# Mutational analysis of a minibinder against a MarR family regulator

The target is a DNA-binding transcriptional regulator of the MarR family from Actinomycetes, possibly represented here by a single domain. Its binding site spans helices, strands and loops, combining exposed hydrophobic side chains with serines and several arginines.

Target sequence: MDDRRAATGEVAPLSPEEETAWRALGRAVVVIPRVLDADLMQSEGLSLTEYTVLMNLSEAPERSLRMSELANYVAISVSGLTRVVERLERTGLVERVRSTADGRGQLARLTPAGMKCLKRAWPVHLESVRRHVMDHLQNVDLGAFADALAAIAQAEVGPPVRRRGR

Starting binder, 68 residues in three helices: SDEYRRAREAYEEYVADMREHGESEEDLEEARKMMALILLRLEAGLITEDEGVEDIRAYRDWLARGRQ

This is the structural model for those sequences.
Amino acid sequence: MDDRRAATGEVAPLSPEEETAWRALGRAVVVIPRVLDADLMQSEGLSLTEYTVLMNLSEAPERSLRMSELANYVAISVSGLTRVVERLERTGLVERVRSTADGRGQLARLTPAGMKCLKRAWPVHLESVRRHVMDHLQNVDLGAFADALAAIAQAEVGPPVRRRGR
Amino acid sequence: SDEYRRAREAYEEYVADMREHGESEEDLEEARKMMALILLRLEAGLITEDEGVEDIRAYRDWLARGRQ
């Protein structure tokens, strides 16, 4: 049947090559985070999201970020992020820092224990990324790959683009 | 949904109360950015309205717990 009619002949169906690539991309988007998470959990008891929070805090000025800033680095719901940060607080890897003594403003800060945990997890995560992803890209132009993925994600602009999307 | 609208309104009242208590402009801006992020994701279809309610409440609860 003709399922090209969504735009009444104005939208071409995917070619066989495009369909293959699209299906592969969809599977990779689901599988990659799961396998990276599994390796971190097995080796360090740390989820991929927890690792990502610790890593971004370690790179931030004074190792501190606001929740809105962390939300830009992780692809989970705000409620999911708050639960992750609360767990990191309970385990001593992250602490809360008030913006002012009596204010409601809060920052998350990486503790020395959190930095030590991150340093232990670093090589495990690198090896996981190499094994699950990079080893499979040896015949791929990585520059073109990165450019295409960046265009899809539209990551070069950041939060201001999101305000335009309302 | 009415539940989403009520959650959003309650959050905005929370932010207004922050202003009345002399919170810094940086803290007020942070609160606004979080709401803007949730709204952006809702409008983009990345979350449902129910998920938006959960997000608003979770962040507000996180802030409130930090004051205990």
């Amino acid at each position: 049947m003709d399922d090209r009619r969504a735009a009444t002949g104005e939208v071409a169906p995917l070619s066989p090559e495009e369909e293959t690539a699209w299906r592969a991309l969809g599977r990779a988007v689901v599988v990659i985070p799961r396998v990276l998470d599994a390796d971190l959990m097995q080796s360090e008891g740390l989820s991929l999201t927890e690792y990502t929070v610790l890593m971004n805090l370690s790179e931030a000025p004074e190792r501190s970020l606001r929740m809105s800033e962390l939300a830009n680095y992780v692809a989970i719901s705000v409620s999911g992020l708050t639960r992750v940060v609360e767990r990191l607080e309970r385990t001593g890897l992250v602490e809360r820092v008030r913006s002012t003594a009596d204010g409601r403003g809060q920052l998350a800060r990486l503790t020395p224990a959190g930095m030590k945990c991150l340093k232990r997890a670093w090589p495990v995560h690198l090896e996981s990324v190499r094994r699950h992803v990079m080893d499979h890209l040896q015949n791929v132009d990585l520059g073109a790959f990165a450019d295409a993925l960046a265009a899809i994600a539209q990551a070069e602009v950041g939060p201001p683009v999101r305000r335009r999307g309302r | 949904s009415d539940e989403y609208r009520r959650a959003r309104e309650a959050y905005e009242e929370y932010v207004a109360d922050m202003r009345e208590h002399g919170e810094s402009e940086e803290d007020l801006e942070e609160a606004r950015k979080m709401m803007a992020l949730i709204l952006l994701r809702l409008e983009a279809g990345l979350i449902t309205e129910d998920e938006g309610v959960e997000d608003i409440r979770a962040y507000r609860d996180w802030l409130a717990r930090g004051r205990q």

All structures and effects on binding described here are computed predictions rather than measurements. Each mutant is compared with the parent, the best design up to that point, and mutations always refer to the binder.

## 1. D27->E

In helix 2, binder D27 forms a salt bridge with target R66, hydrogen-bonds to target S99 and rests against target G105. Lengthening it to glutamate is predicted to be tolerated without benefit, so the parent stays. E27 keeps only the G105 contact, suggesting that the polar links are dispensable in this background.

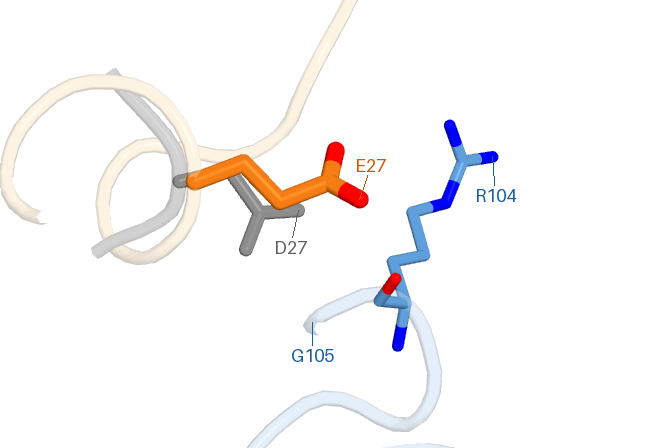
D27->E near target R104 and G105, with the old binder laid onto the new pose (old side chain gray, new one orange, target residues blue). Each close-up shows one of several predicted models, with close polar atoms joined by dashes; the text counts only contacts that most of the models share.

## 2. L46->W

Binder L46 sits in a loop and has no steady target contact. The tryptophan mutant ranks higher and becomes the parent. W46 grazes target E156; the larger ring may extend the interface, although so faint a contact hardly explains the gain.

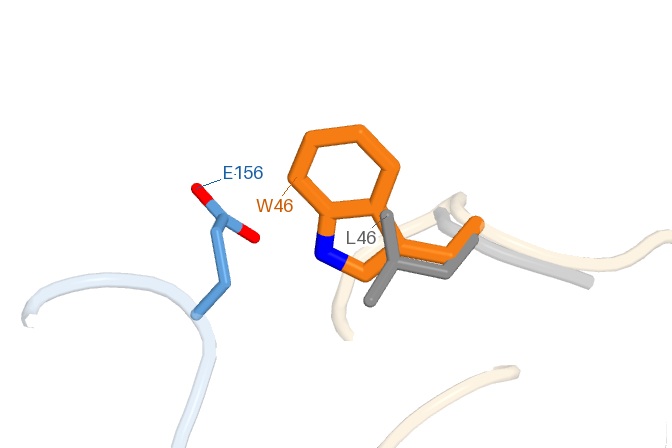
L46->W with target E156.

## 3. L40->A and Y59->F

Binder L40, in helix 2, has no lasting target partner, while Y59 in helix 3 lies against target M67. The pair is predicted to be advantageous, and both mutations are carried forward. A40 brushes target V161 and F59 retains the M67 contact, while binder E26 loses its salt bridge to target R66. A ring without a hydroxyl may suit the methionine better, but neither mutation can be credited separately.

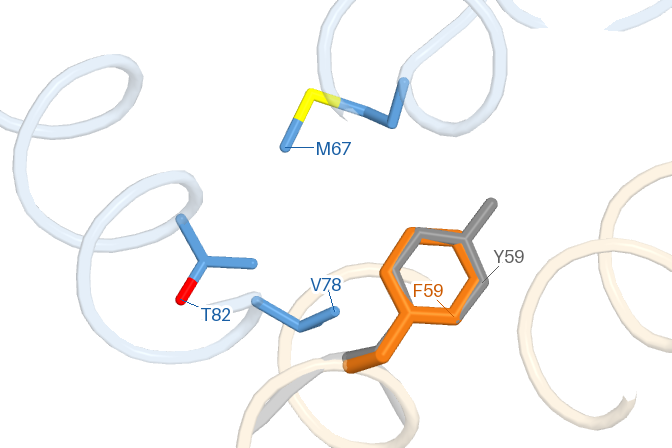
Y59->F with target M67, V78 and T82.

## 4. D27->E

In the current parent, D27 touches target G105 and hydrogen-bonds to the backbone of target Q106. Glutamate ranks about the same and is not retained. E27 only skims target R104 and G105, but binder E26 regains its bridge to target R66 and the binder's G22 backbone bonds to R104, perhaps compensating.

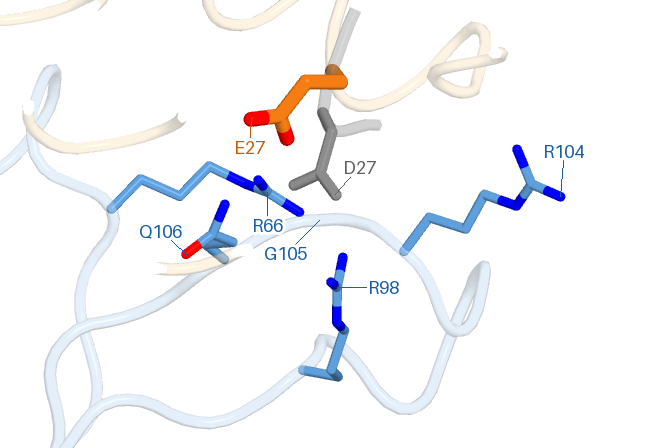
D27->E with target R66, R98, R104, G105 and Q106.

## 5. M34->S

Binder M34 projects from helix 2 onto target M67, S68 and V78. Serine is predicted to be severely damaging and is discarded. The binder can no longer be placed reliably, probably because a short polar side chain cannot cover this largely hydrophobic patch.

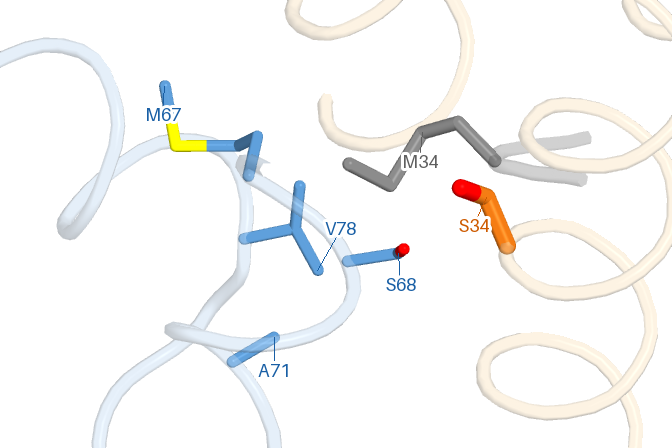
M34->S with target M67, S68, A71 and V78.

## 6. E30->Q and D55->P

Binder E30, in helix 2, lies against target R66 and hydrogen-bonds to the target's M67 and S68 backbone and S68 side chain. In helix 3, binder D55 similarly engages the target's V78 and S79 backbone and S79 side chain. The double mutant ranks far lower, leaving the parent unchanged. No dependable binding geometry emerges. Both sites lose a carboxylate, and proline may also distort helix 3, but these effects cannot be separated here.

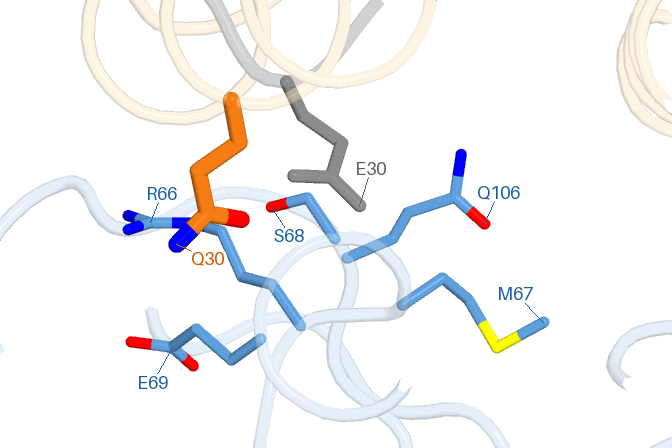
E30->Q, with the mutant laid onto the parent's pose beside target R66, M67, S68, E69 and Q106.

## 7. A40->L and D55->H

This mutant restores leucine at binder A40, which lightly touches target V161, and replaces D55, the hydrogen-bond partner of target V78 and S79. It is a much poorer predicted binder and is dropped. Its placement is uncertain. Because earlier designs accommodate L40, suspicion falls on histidine, which probably cannot reproduce the compact carboxylate's bonds.

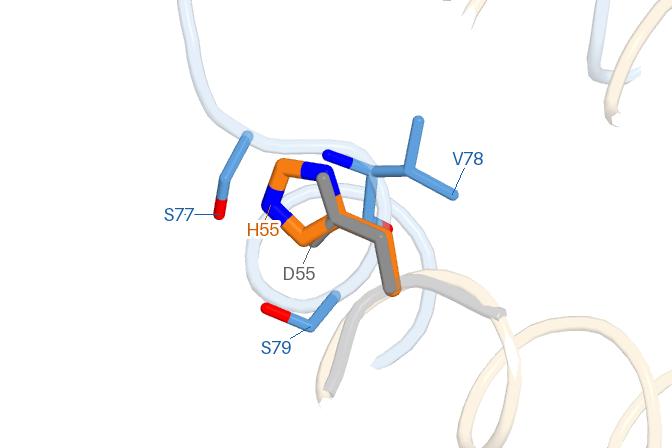
D55->H, with the mutant laid onto the parent's pose beside target S77, V78 and S79.

## 8. Y14->L and D27->E

Binder Y14, in helix 1, makes no persistent target contact, whereas D27 meets target G105 and the Q106 backbone. Together the mutations are predicted to stabilize the complex, and this mutant becomes the parent. E27 keeps those contacts, adds a salt bridge to target R66 and leans on target R104. Binder L37 also gains contact with target A71, and binder W62 and L63 with target Q106. L14 remains off the interface. Since D27->E alone is neutral, leucine may act through the binder's internal packing, possibly helping glutamate reach its partners.

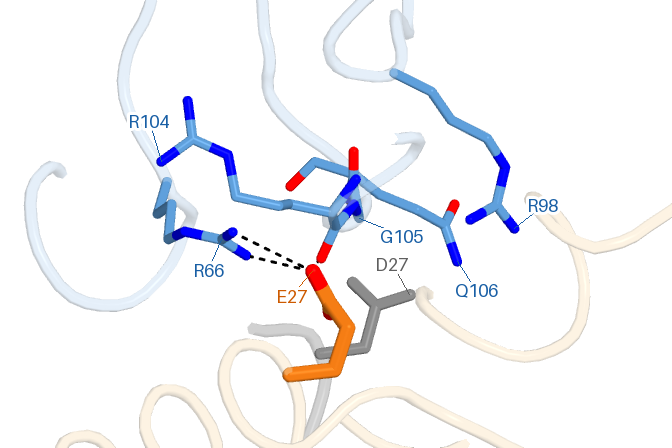
D27->E with target R66, R98, R104, G105 and Q106.

## 9. L39->P and E43->L

Neither L39 nor E43, both in binder helix 2, steadily engages the target. Their joint replacement is predicted to destabilize the complex greatly and is rejected. No trustworthy arrangement is found. Proline plausibly breaks a helix that carries much of the interface, though L43 may contribute.

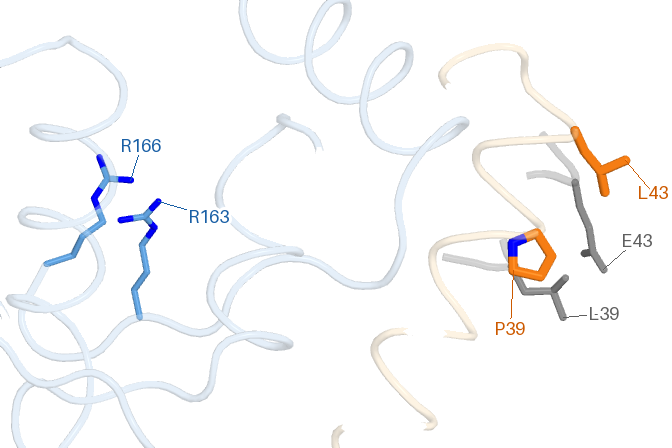
L39->P and E43->L with target R163 and R166.

## 10. S24->Y

Binder S24, in the loop before helix 2, makes glancing contact with target R104. The tyrosine mutant underperforms badly in silico, so serine stays. Y24 rests on target R98 and G103, but binder E27 loses target R66 and R104, and binder E54 loses target S79. The bulky ring apparently gains its contacts by displacing more useful ones.

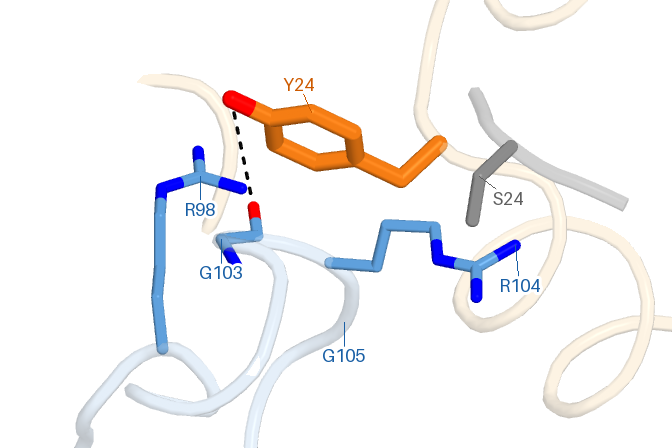
S24->Y with target R98, G103, R104 and G105.

## 11. E27->G and F59->G

Binder E27 bridges to target R66 and touches target R104 through Q106, while F59 covers target M67. With glycine at both positions, the mutant ranks far below the parent and is set aside. It has no well-defined docking position, which could reflect lost side-chain contacts, weakened helices or both.

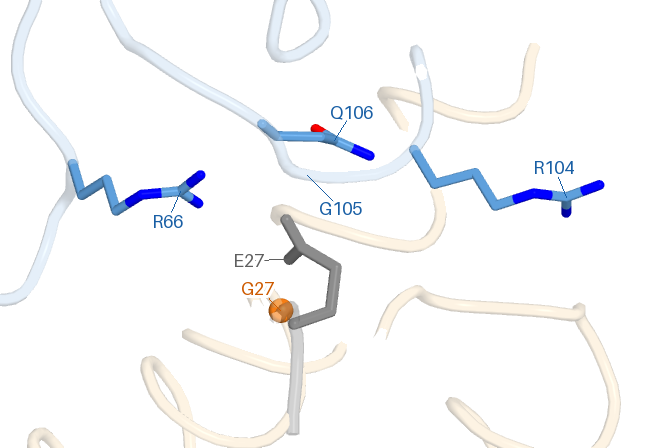
E27->G with target R66, R104, G105 and Q106.

## 12. E30->Y

Binder E30 hydrogen-bonds to the target's M67 and S68 backbone and S68 hydroxyl. Tyrosine is predicted to be highly damaging and is not kept. Y30 bonds to target R66 and touches target E69, but the original hydrogen bonds vanish, as does the bond from binder E27 to target Q106. An aromatic ring seems a poor substitute for a carboxylate facing backbone amides.

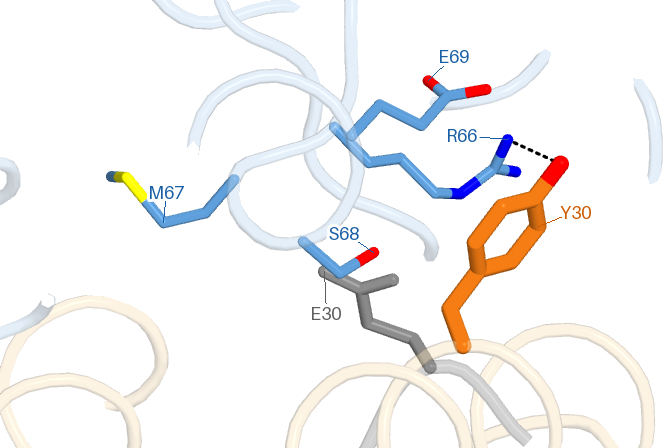
E30->Y with target R66, M67, S68 and E69.

## 13. L37->Y and E43->Q

In helix 2, binder L37 sits against target A71 and N72, and E43 has no steady target partner. The mutations are predicted to be tolerated but bring no gain, so the parent stands. Y37 keeps both contacts, reaches target V78 and bonds to the backbone of target A71 and I76. Binder R41 loses its bonds to those same residues, suggesting an even exchange of donors.

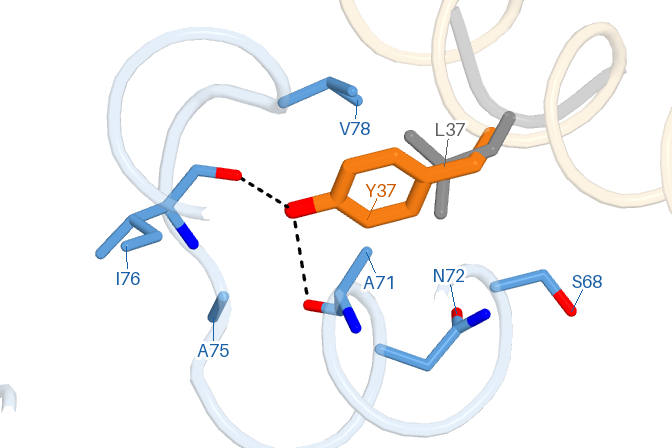
L37->Y with target S68, A71, N72, A75, I76 and V78.

## 14. E54->M and R65->Y

In helix 3, binder E54 touches target S79, and R65 forms a salt bridge with target E86. This mutant is a far poorer predicted binder and is abandoned. M54 scarcely reaches S79, Y65 lies against target R96 with the bridge gone, and binder W62 loses target T82. The missing charge pair is a plausible cause, but neither mutation is tested alone.

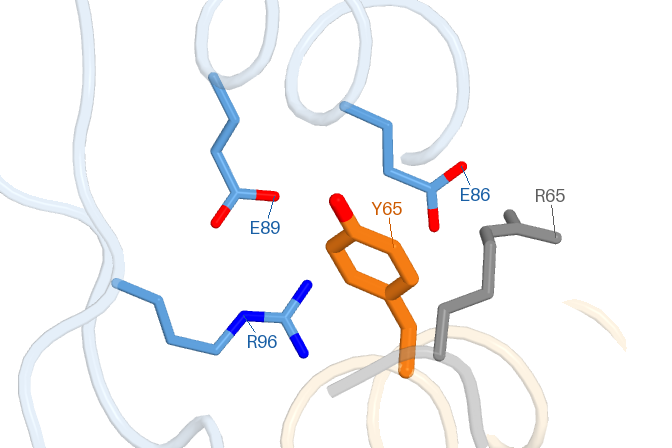
R65->Y with target E86, E89 and R96.

## 15. E27->A and G66->S

Binder E27 engages target R66 and R104 through Q106, while binder G66, ending helix 3, just brushes target R96, R98 and Q106. The mutant ranks lower and is not carried forward. S66 hydrogen-bonds to R96 and touches Q106, but A27 has no steady contact and binder L63 loses its backbone bond to Q106. The new interactions apparently fail to repay these losses.

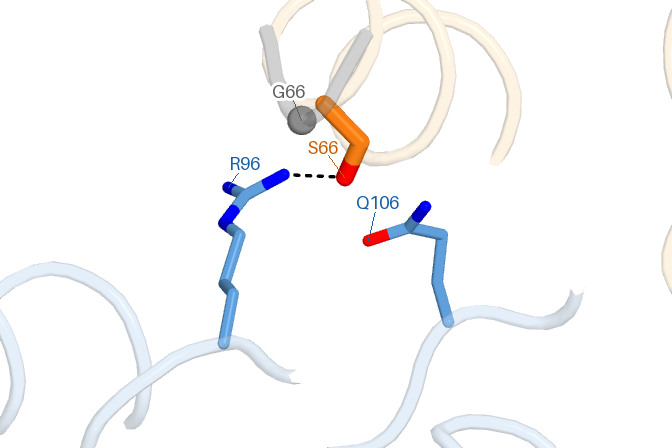
G66->S with target R96 and Q106.

## 16. E30->Q

Here glutamine alone replaces binder E30, the partner of target R66, M67 and S68. The mutant underperforms in silico, and glutamate is retained. Q30 still touches R66 and bonds to the S68 side chain, but loses the backbone hydrogen bonds, which probably depend on the carboxylate. The drop is smaller than in mutant 6, hinting that D55->P adds damage there, although the parents differ.

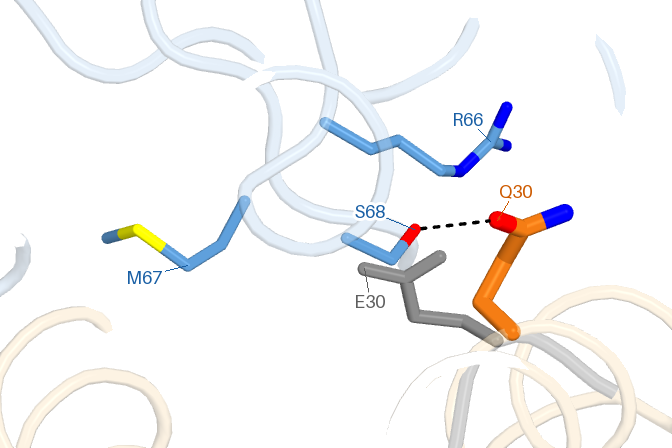
E30->Q with target R66, M67 and S68.

## The resulting design and the target's preferences

The best design is mutant 8, which carries Y14->L, D27->E, L40->A, L46->W and Y59->F. It is a far better predicted binder than the starting design, and its interface is modelled with confidence.

Final sequence: SDEYRRAREAYEELVADMREHGESEEELEEARKMMALILARLEAGWITEDEGVEDIRAFRDWLARGRQ

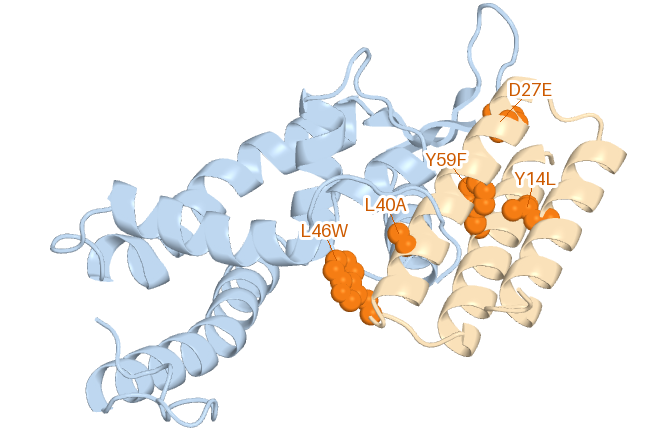
The final complex, with the target pale blue, the binder pale orange and side chains that differ from the start as orange spheres.

The predictions favor a hydrophobic centre flanked by carboxylates. Binder M34, I38 and F59 cover target M67 and V78, while binder W62 spans target M67, T82, E86, R96 and Q106. On either side, binder E30 and D55 hold the target backbone and serine hydroxyls at S68 and S79. Single mutations support methionine at position 34 and glutamate at 30 most directly; the evidence for D55 and F59 comes from paired changes, and that for I38 and W62 from contacts alone.

At the rim, the favored design pairs binder E27 with target R66, in the presence of binder L14, and binder R65 with target E86. It offers the target's A71 and I76 backbone a hydrogen-bond donor, a role that binder R41 or Y37 appears able to fill, and it benefits from tryptophan at binder position 46. The predictions argue against a bulky ring at binder position 24, a small polar residue at 34 and loss of the flanking carboxylates. With less certainty, they also discourage introducing proline or glycine into the interface helices.